Researcher: The target is the DNA mismatch repair protein MutS from Oscillospiraceae, possibly just one domain of it. Where does our 94-residue minibinder sit?

Modeller: Its third and fourth helices lie against a target helix, the N-terminal strand and nearby loops. All structures here are computed, so every effect on binding is a prediction rather than a measurement.

Researcher: The target sequence is: MKITRKSSSTLSVDIHGMREREAKFRLESLIENGSADITRLEIIHGFNGGTVLQSLVRSGLEAKRIKEIRPGDNSGQTIIILKQGEK

The starting binder, our first reference, is: GDELEAELARKNILDKAKDFFAAAVDGEEVDEEKLEEIARELISAARELYPKNPEEMRGALARLEDFLALKLLERGQEEKAEAFQKIFERIAKQ

Substitutions are in the binder, and each trial is compared with the reference, the best design so far. After R63Y/E74Y, how well does this binder bind?

Modeller: Probably less well than before, so the reference stays. In helix 3, R63 rests against target F25 and E74 against target S35. With both tyrosines there is no reliable pose, and neither can be blamed individually.

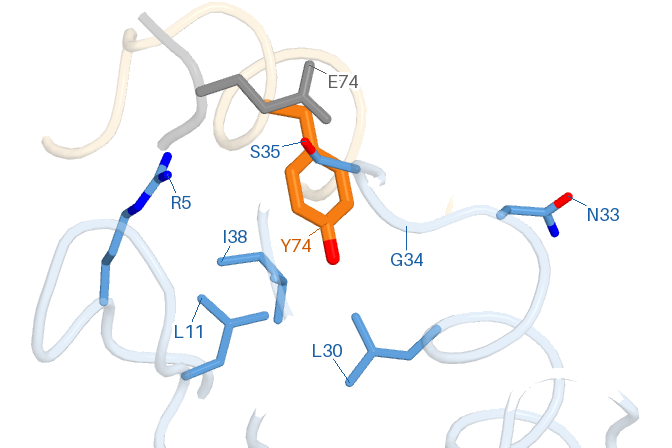
E74Y near target R5, L11, L30 and S35, with the old side chain gray, the new one orange and target residues blue. Dashes in these pictures mark polar contacts in a single prediction; only those that persist from model to model count as bonds in the text.

Researcher: What's the binding verdict on D66L?

Modeller: Unfavorable: weaker predicted binding, and we keep aspartate. D66, in helix 3, touches target M1 and I3 and forms a salt bridge with R26. Leucine leaves the pose uncertain, plausibly because it cannot pair with that positive charge.

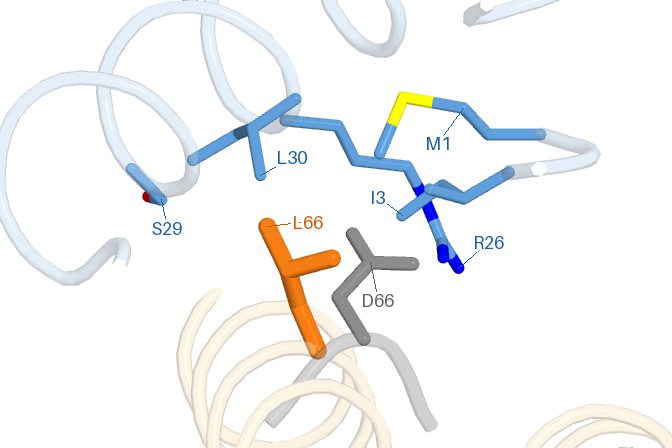
D66L with target M1, I3, R26, S29 and L30.

Researcher: True or false: E74Q would cost the binder some of its binding.

Modeller: True, binding is predicted to fall, so E74 stays. Glutamine keeps the shape that meets target S35 but drops the charge, and no dependable pose emerges. The charge may matter, although the starting contacts don't show why.

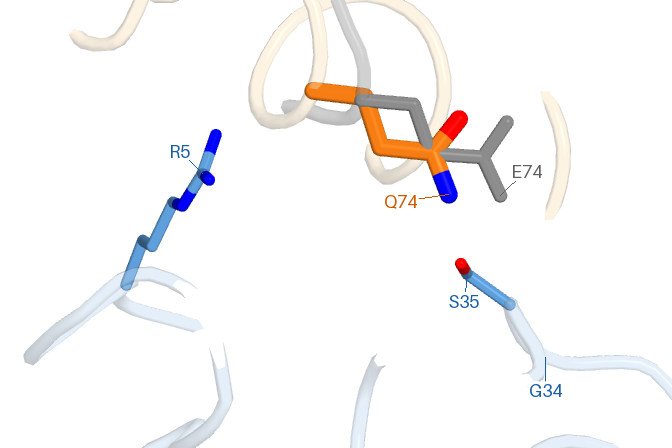
E74Q with target R5, G34 and S35.

Researcher: How well does the binder do after G59L?

Modeller: Probably better than before, and this becomes the reference. Glycine in helix 3 only grazes target F25, whereas leucine settles against the ring, likely burying hydrophobic surface. Binder L70 also gains contact with target L11.

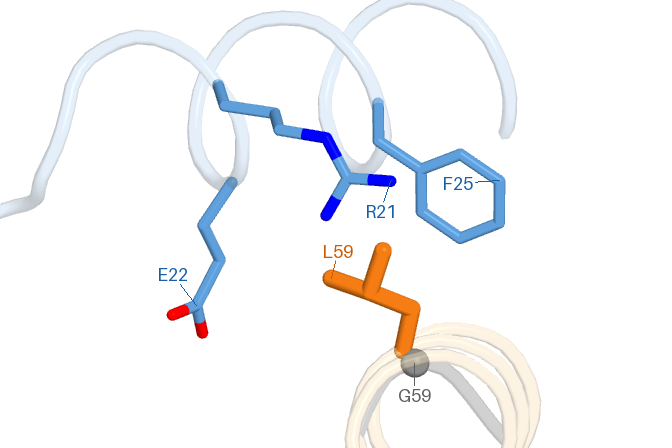
G59L with target R21, E22 and F25.

Researcher: What's the verdict on D66Q/E74I?

Modeller: Unfavorable: much weaker predicted binding, so both are dropped. The acids that meet target R26 and S35 become neutral, and the complex cannot be placed with confidence. That fits the earlier losses at these positions, though their shares can't be separated.

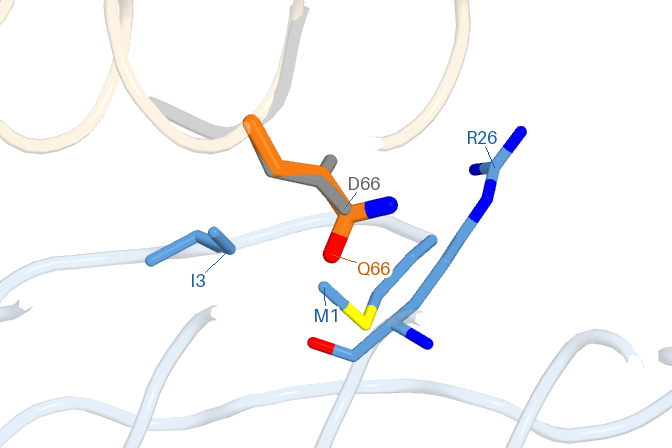
D66Q with target M1, I3 and R26.

Researcher: True or false: L73A/E78N would cost some binding.

Modeller: False; it is predicted to gain binding, and the pair joins the reference. In helix 3, L73 touches target I3 and T4 and hydrogen-bonds through its backbone to R5; alanine keeps only I3. In helix 4, E78 hardly reaches R5, while asparagine lies against T4 and R5 and hydrogen-bonds to R5's backbone.

Elsewhere, binder L70 trades target L11 for N33, K71 bonds to N33's backbone, and E74's backbone bonds to R5, while D66 and Q85 let go of I3. The smaller alanine may let the amide reach the strand, but neither substitution is tested alone.

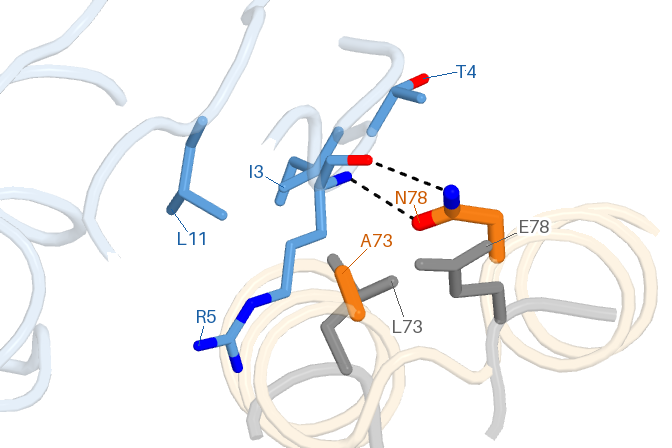
L73A/E78N with target I3, T4, R5 and L11.

Researcher: After A9K, how well does it bind?

Modeller: Probably about as well as before, so the reference is unchanged. Neither residue at this helix 1 position makes lasting contact with the target.

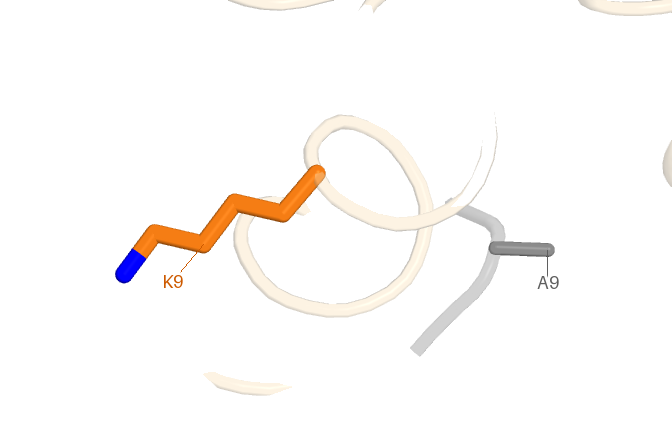
A9K, with the old binder laid onto the new pose and no target residue near enough to draw.

Researcher: What's the binding verdict on N78Y?

Modeller: Unfavorable: a large predicted loss, and N78 stays. Asparagine fits against target T4 and R5 and bonds to the strand's backbone. Tyrosine yields no trustworthy pose, perhaps because its ring is too bulky to preserve that arrangement.

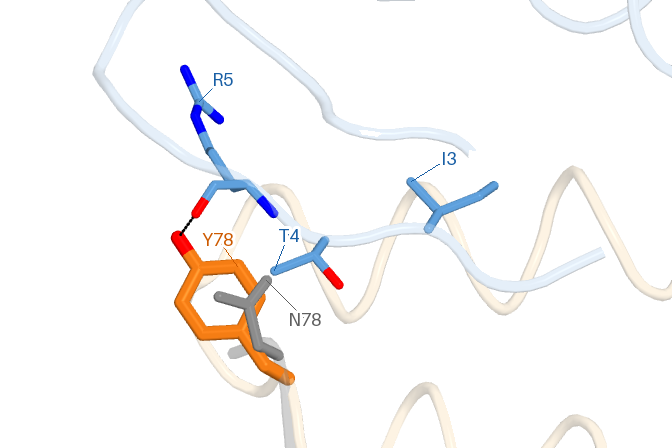
N78Y with target I3, T4 and R5.

Researcher: True or false: L59W/L70I would cost some binding.

Modeller: True, and the predicted loss is large, so both leucines stay. Tryptophan spreads from target F25 onto R21 and E22, and binder E55 gains a salt bridge with R21. Isoleucine keeps target L30 but exchanges N33 for I3. Binder F67 also loses N33, and A73 loses I3. Either substitution could be shifting the helix; new contacts alone don't guarantee a better fit.

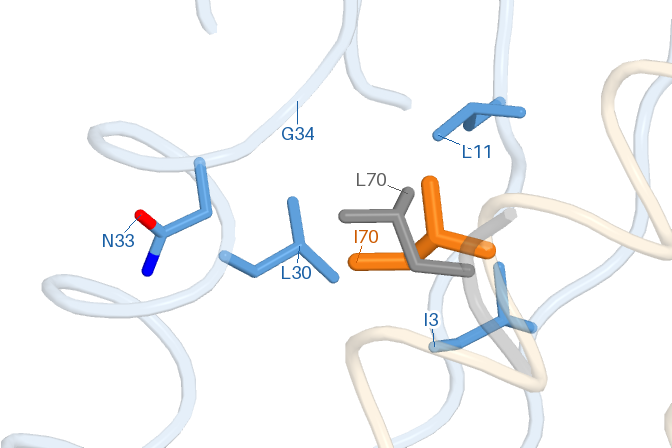
L70I with target I3, L11, L30, N33 and G34.

Researcher: How well does it bind after L14F?

Modeller: Probably about as well, and L14 stays. This helix 1 leucine just brushes target N33, and phenylalanine finds no consistent contact, so little seems at stake.

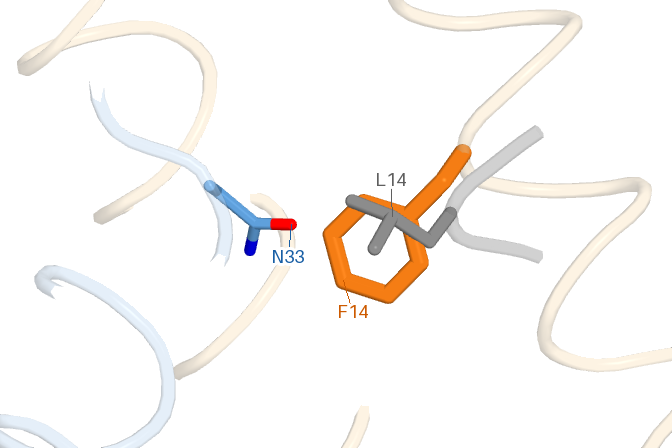
L14F with target N33.

Researcher: What's the verdict on E82N?

Modeller: Indifferent: no real predicted change, so the reference keeps E82. This helix 4 glutamate forms a salt bridge with target K2, which asparagine scarcely touches. The bridge seems dispensable, perhaps because water competes for both charges.

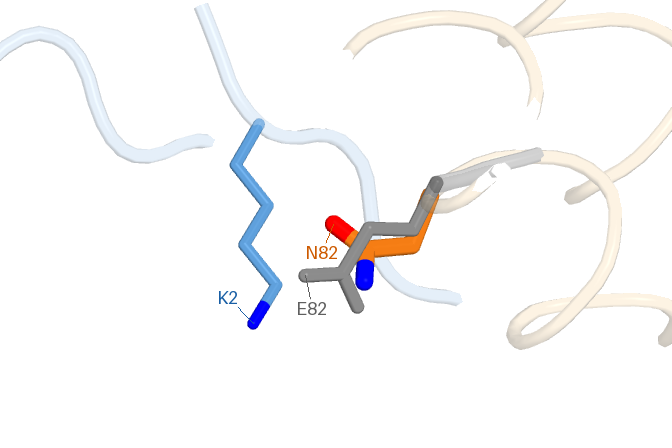
E82N with target K2.

Researcher: True or false: A62F would cost some binding.

Modeller: False; predicted binding improves, making this the reference. Alanine in helix 3 touches target R26, and phenylalanine extends to E22 as well. Long charged side chains have nonpolar stems, which the ring plausibly covers.

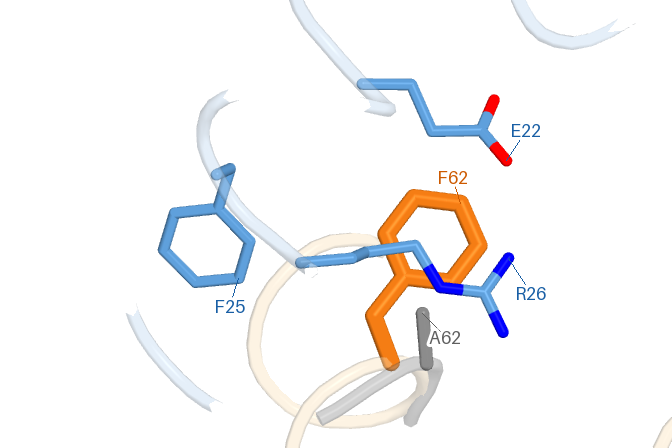
A62F with target E22, F25 and R26.

Researcher: After F62N, how well does it bind?

Modeller: Probably less well, so F62 stays. Asparagine retains target R26 but loses E22, and binder R63 loses a hydrogen bond to target S29. As with alanine, the shorter reach may be the drawback.

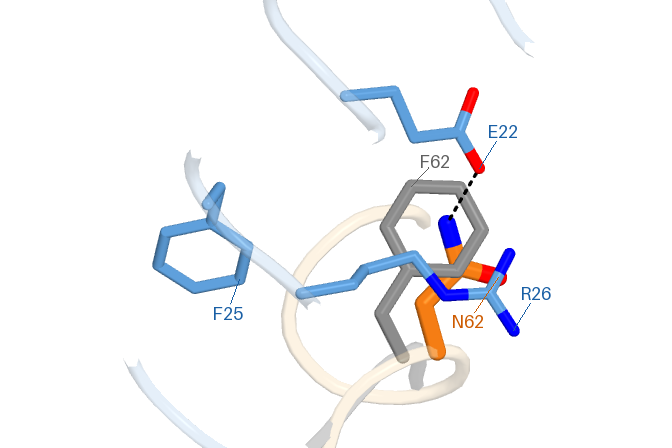
F62N with target E22, F25 and R26.

Researcher: What's the binding verdict on R63Y alone?

Modeller: Indifferent: no real predicted change, and R63 stays. Arginine leans on target F25 and hydrogen-bonds to S29. Tyrosine touches F25, S29 and N33 and bonds to N33 instead, apparently an even trade. This hints that E74Y drove the first trial's loss, but the reference has changed since.

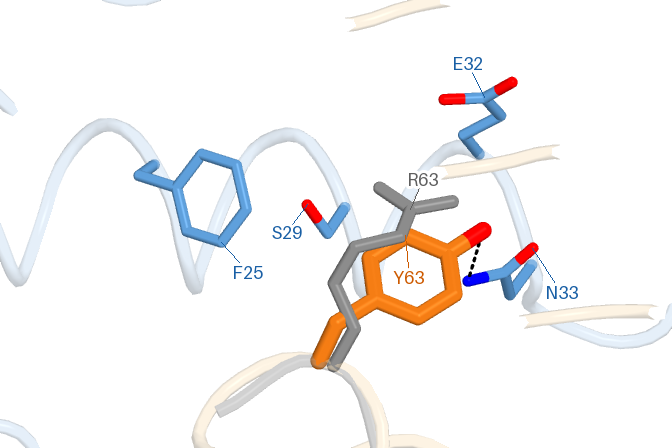
R63Y with target F25, S29, E32 and N33.

Researcher: True or false: F67Y would cost some binding.

Modeller: False; binding is predicted to hold, without gain, so F67 stays. Either ring in this helix 3 position rests on target N33, and the hydroxyl adds no evident bond.

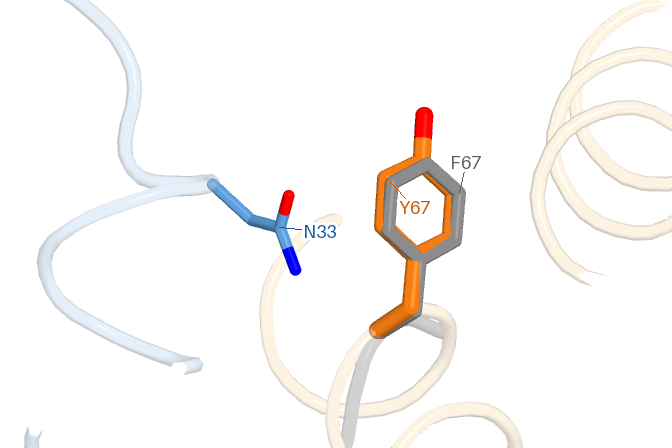
F67Y with target N33.

Researcher: How well does it bind after Q85K?

Modeller: Probably about as well, so the reference stands. Q85, in helix 4, now hydrogen-bonds to target M1's backbone. Lysine simply lies against M1, and binder E82 loses its bridge to target K2, again suggesting that this edge is forgiving.

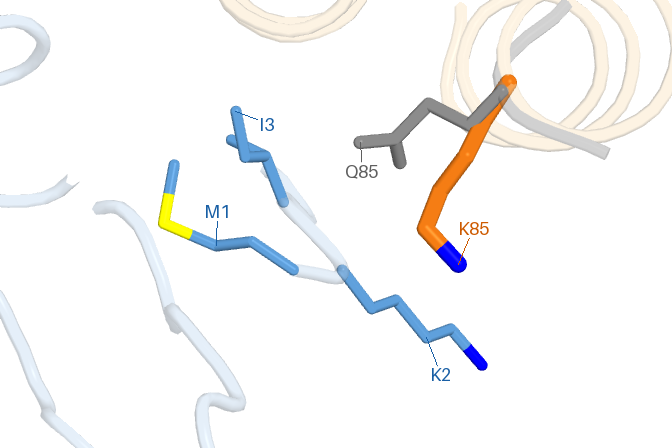
Q85K with target M1, K2 and I3.

Researcher: Which design is best overall?

Modeller: The one carrying G59L/A62F/L73A/E78N, with a confidently modelled interface and far better predicted binding than the start: GDELEAELARKNILDKAKDFFAAAVDGEEVDEEKLEEIARELISAARELYPKNPEEMRLALFRLEDFLALKLAERGQNEKAEAFQKIFERIAKQ

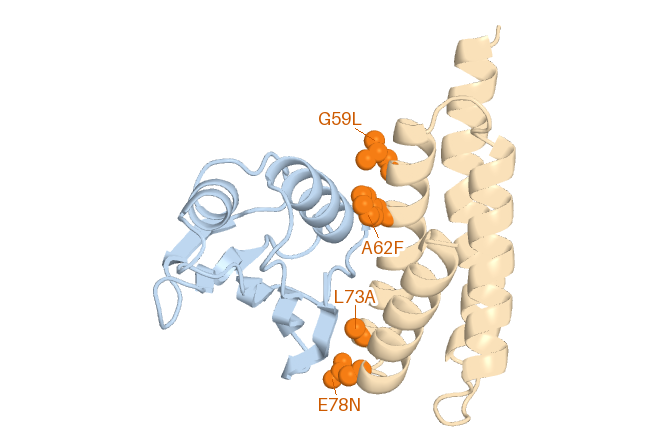
The final complex, with the target pale blue, the binder pale orange and side chains that differ from the start as orange spheres.

Researcher: What does this target want from a binder?

Modeller: The predictions favor hydrophobic cover along the target helix: binder leucine 59 on F25 and an aromatic ring at 62 across E22 and R26. They favor keeping acids at 66, paired with target R26, and at 74, beside S35 and I38. At the target strand, they favor a small residue at 73 together with an amide at 78 that bonds to R5's backbone. Binder L70 sits on L30 and N33, and E55 and E65 pair with R21 and R26, though none is tested alone.

Binder positions 9, 14, 63, 67, 82 and 85 tolerate the substitutions tried, with no predicted gain. The predictions argue against neutralizing 66 or 74, shrinking 62, placing a bulky ring at 78, or combining tryptophan at 59 with isoleucine at 70.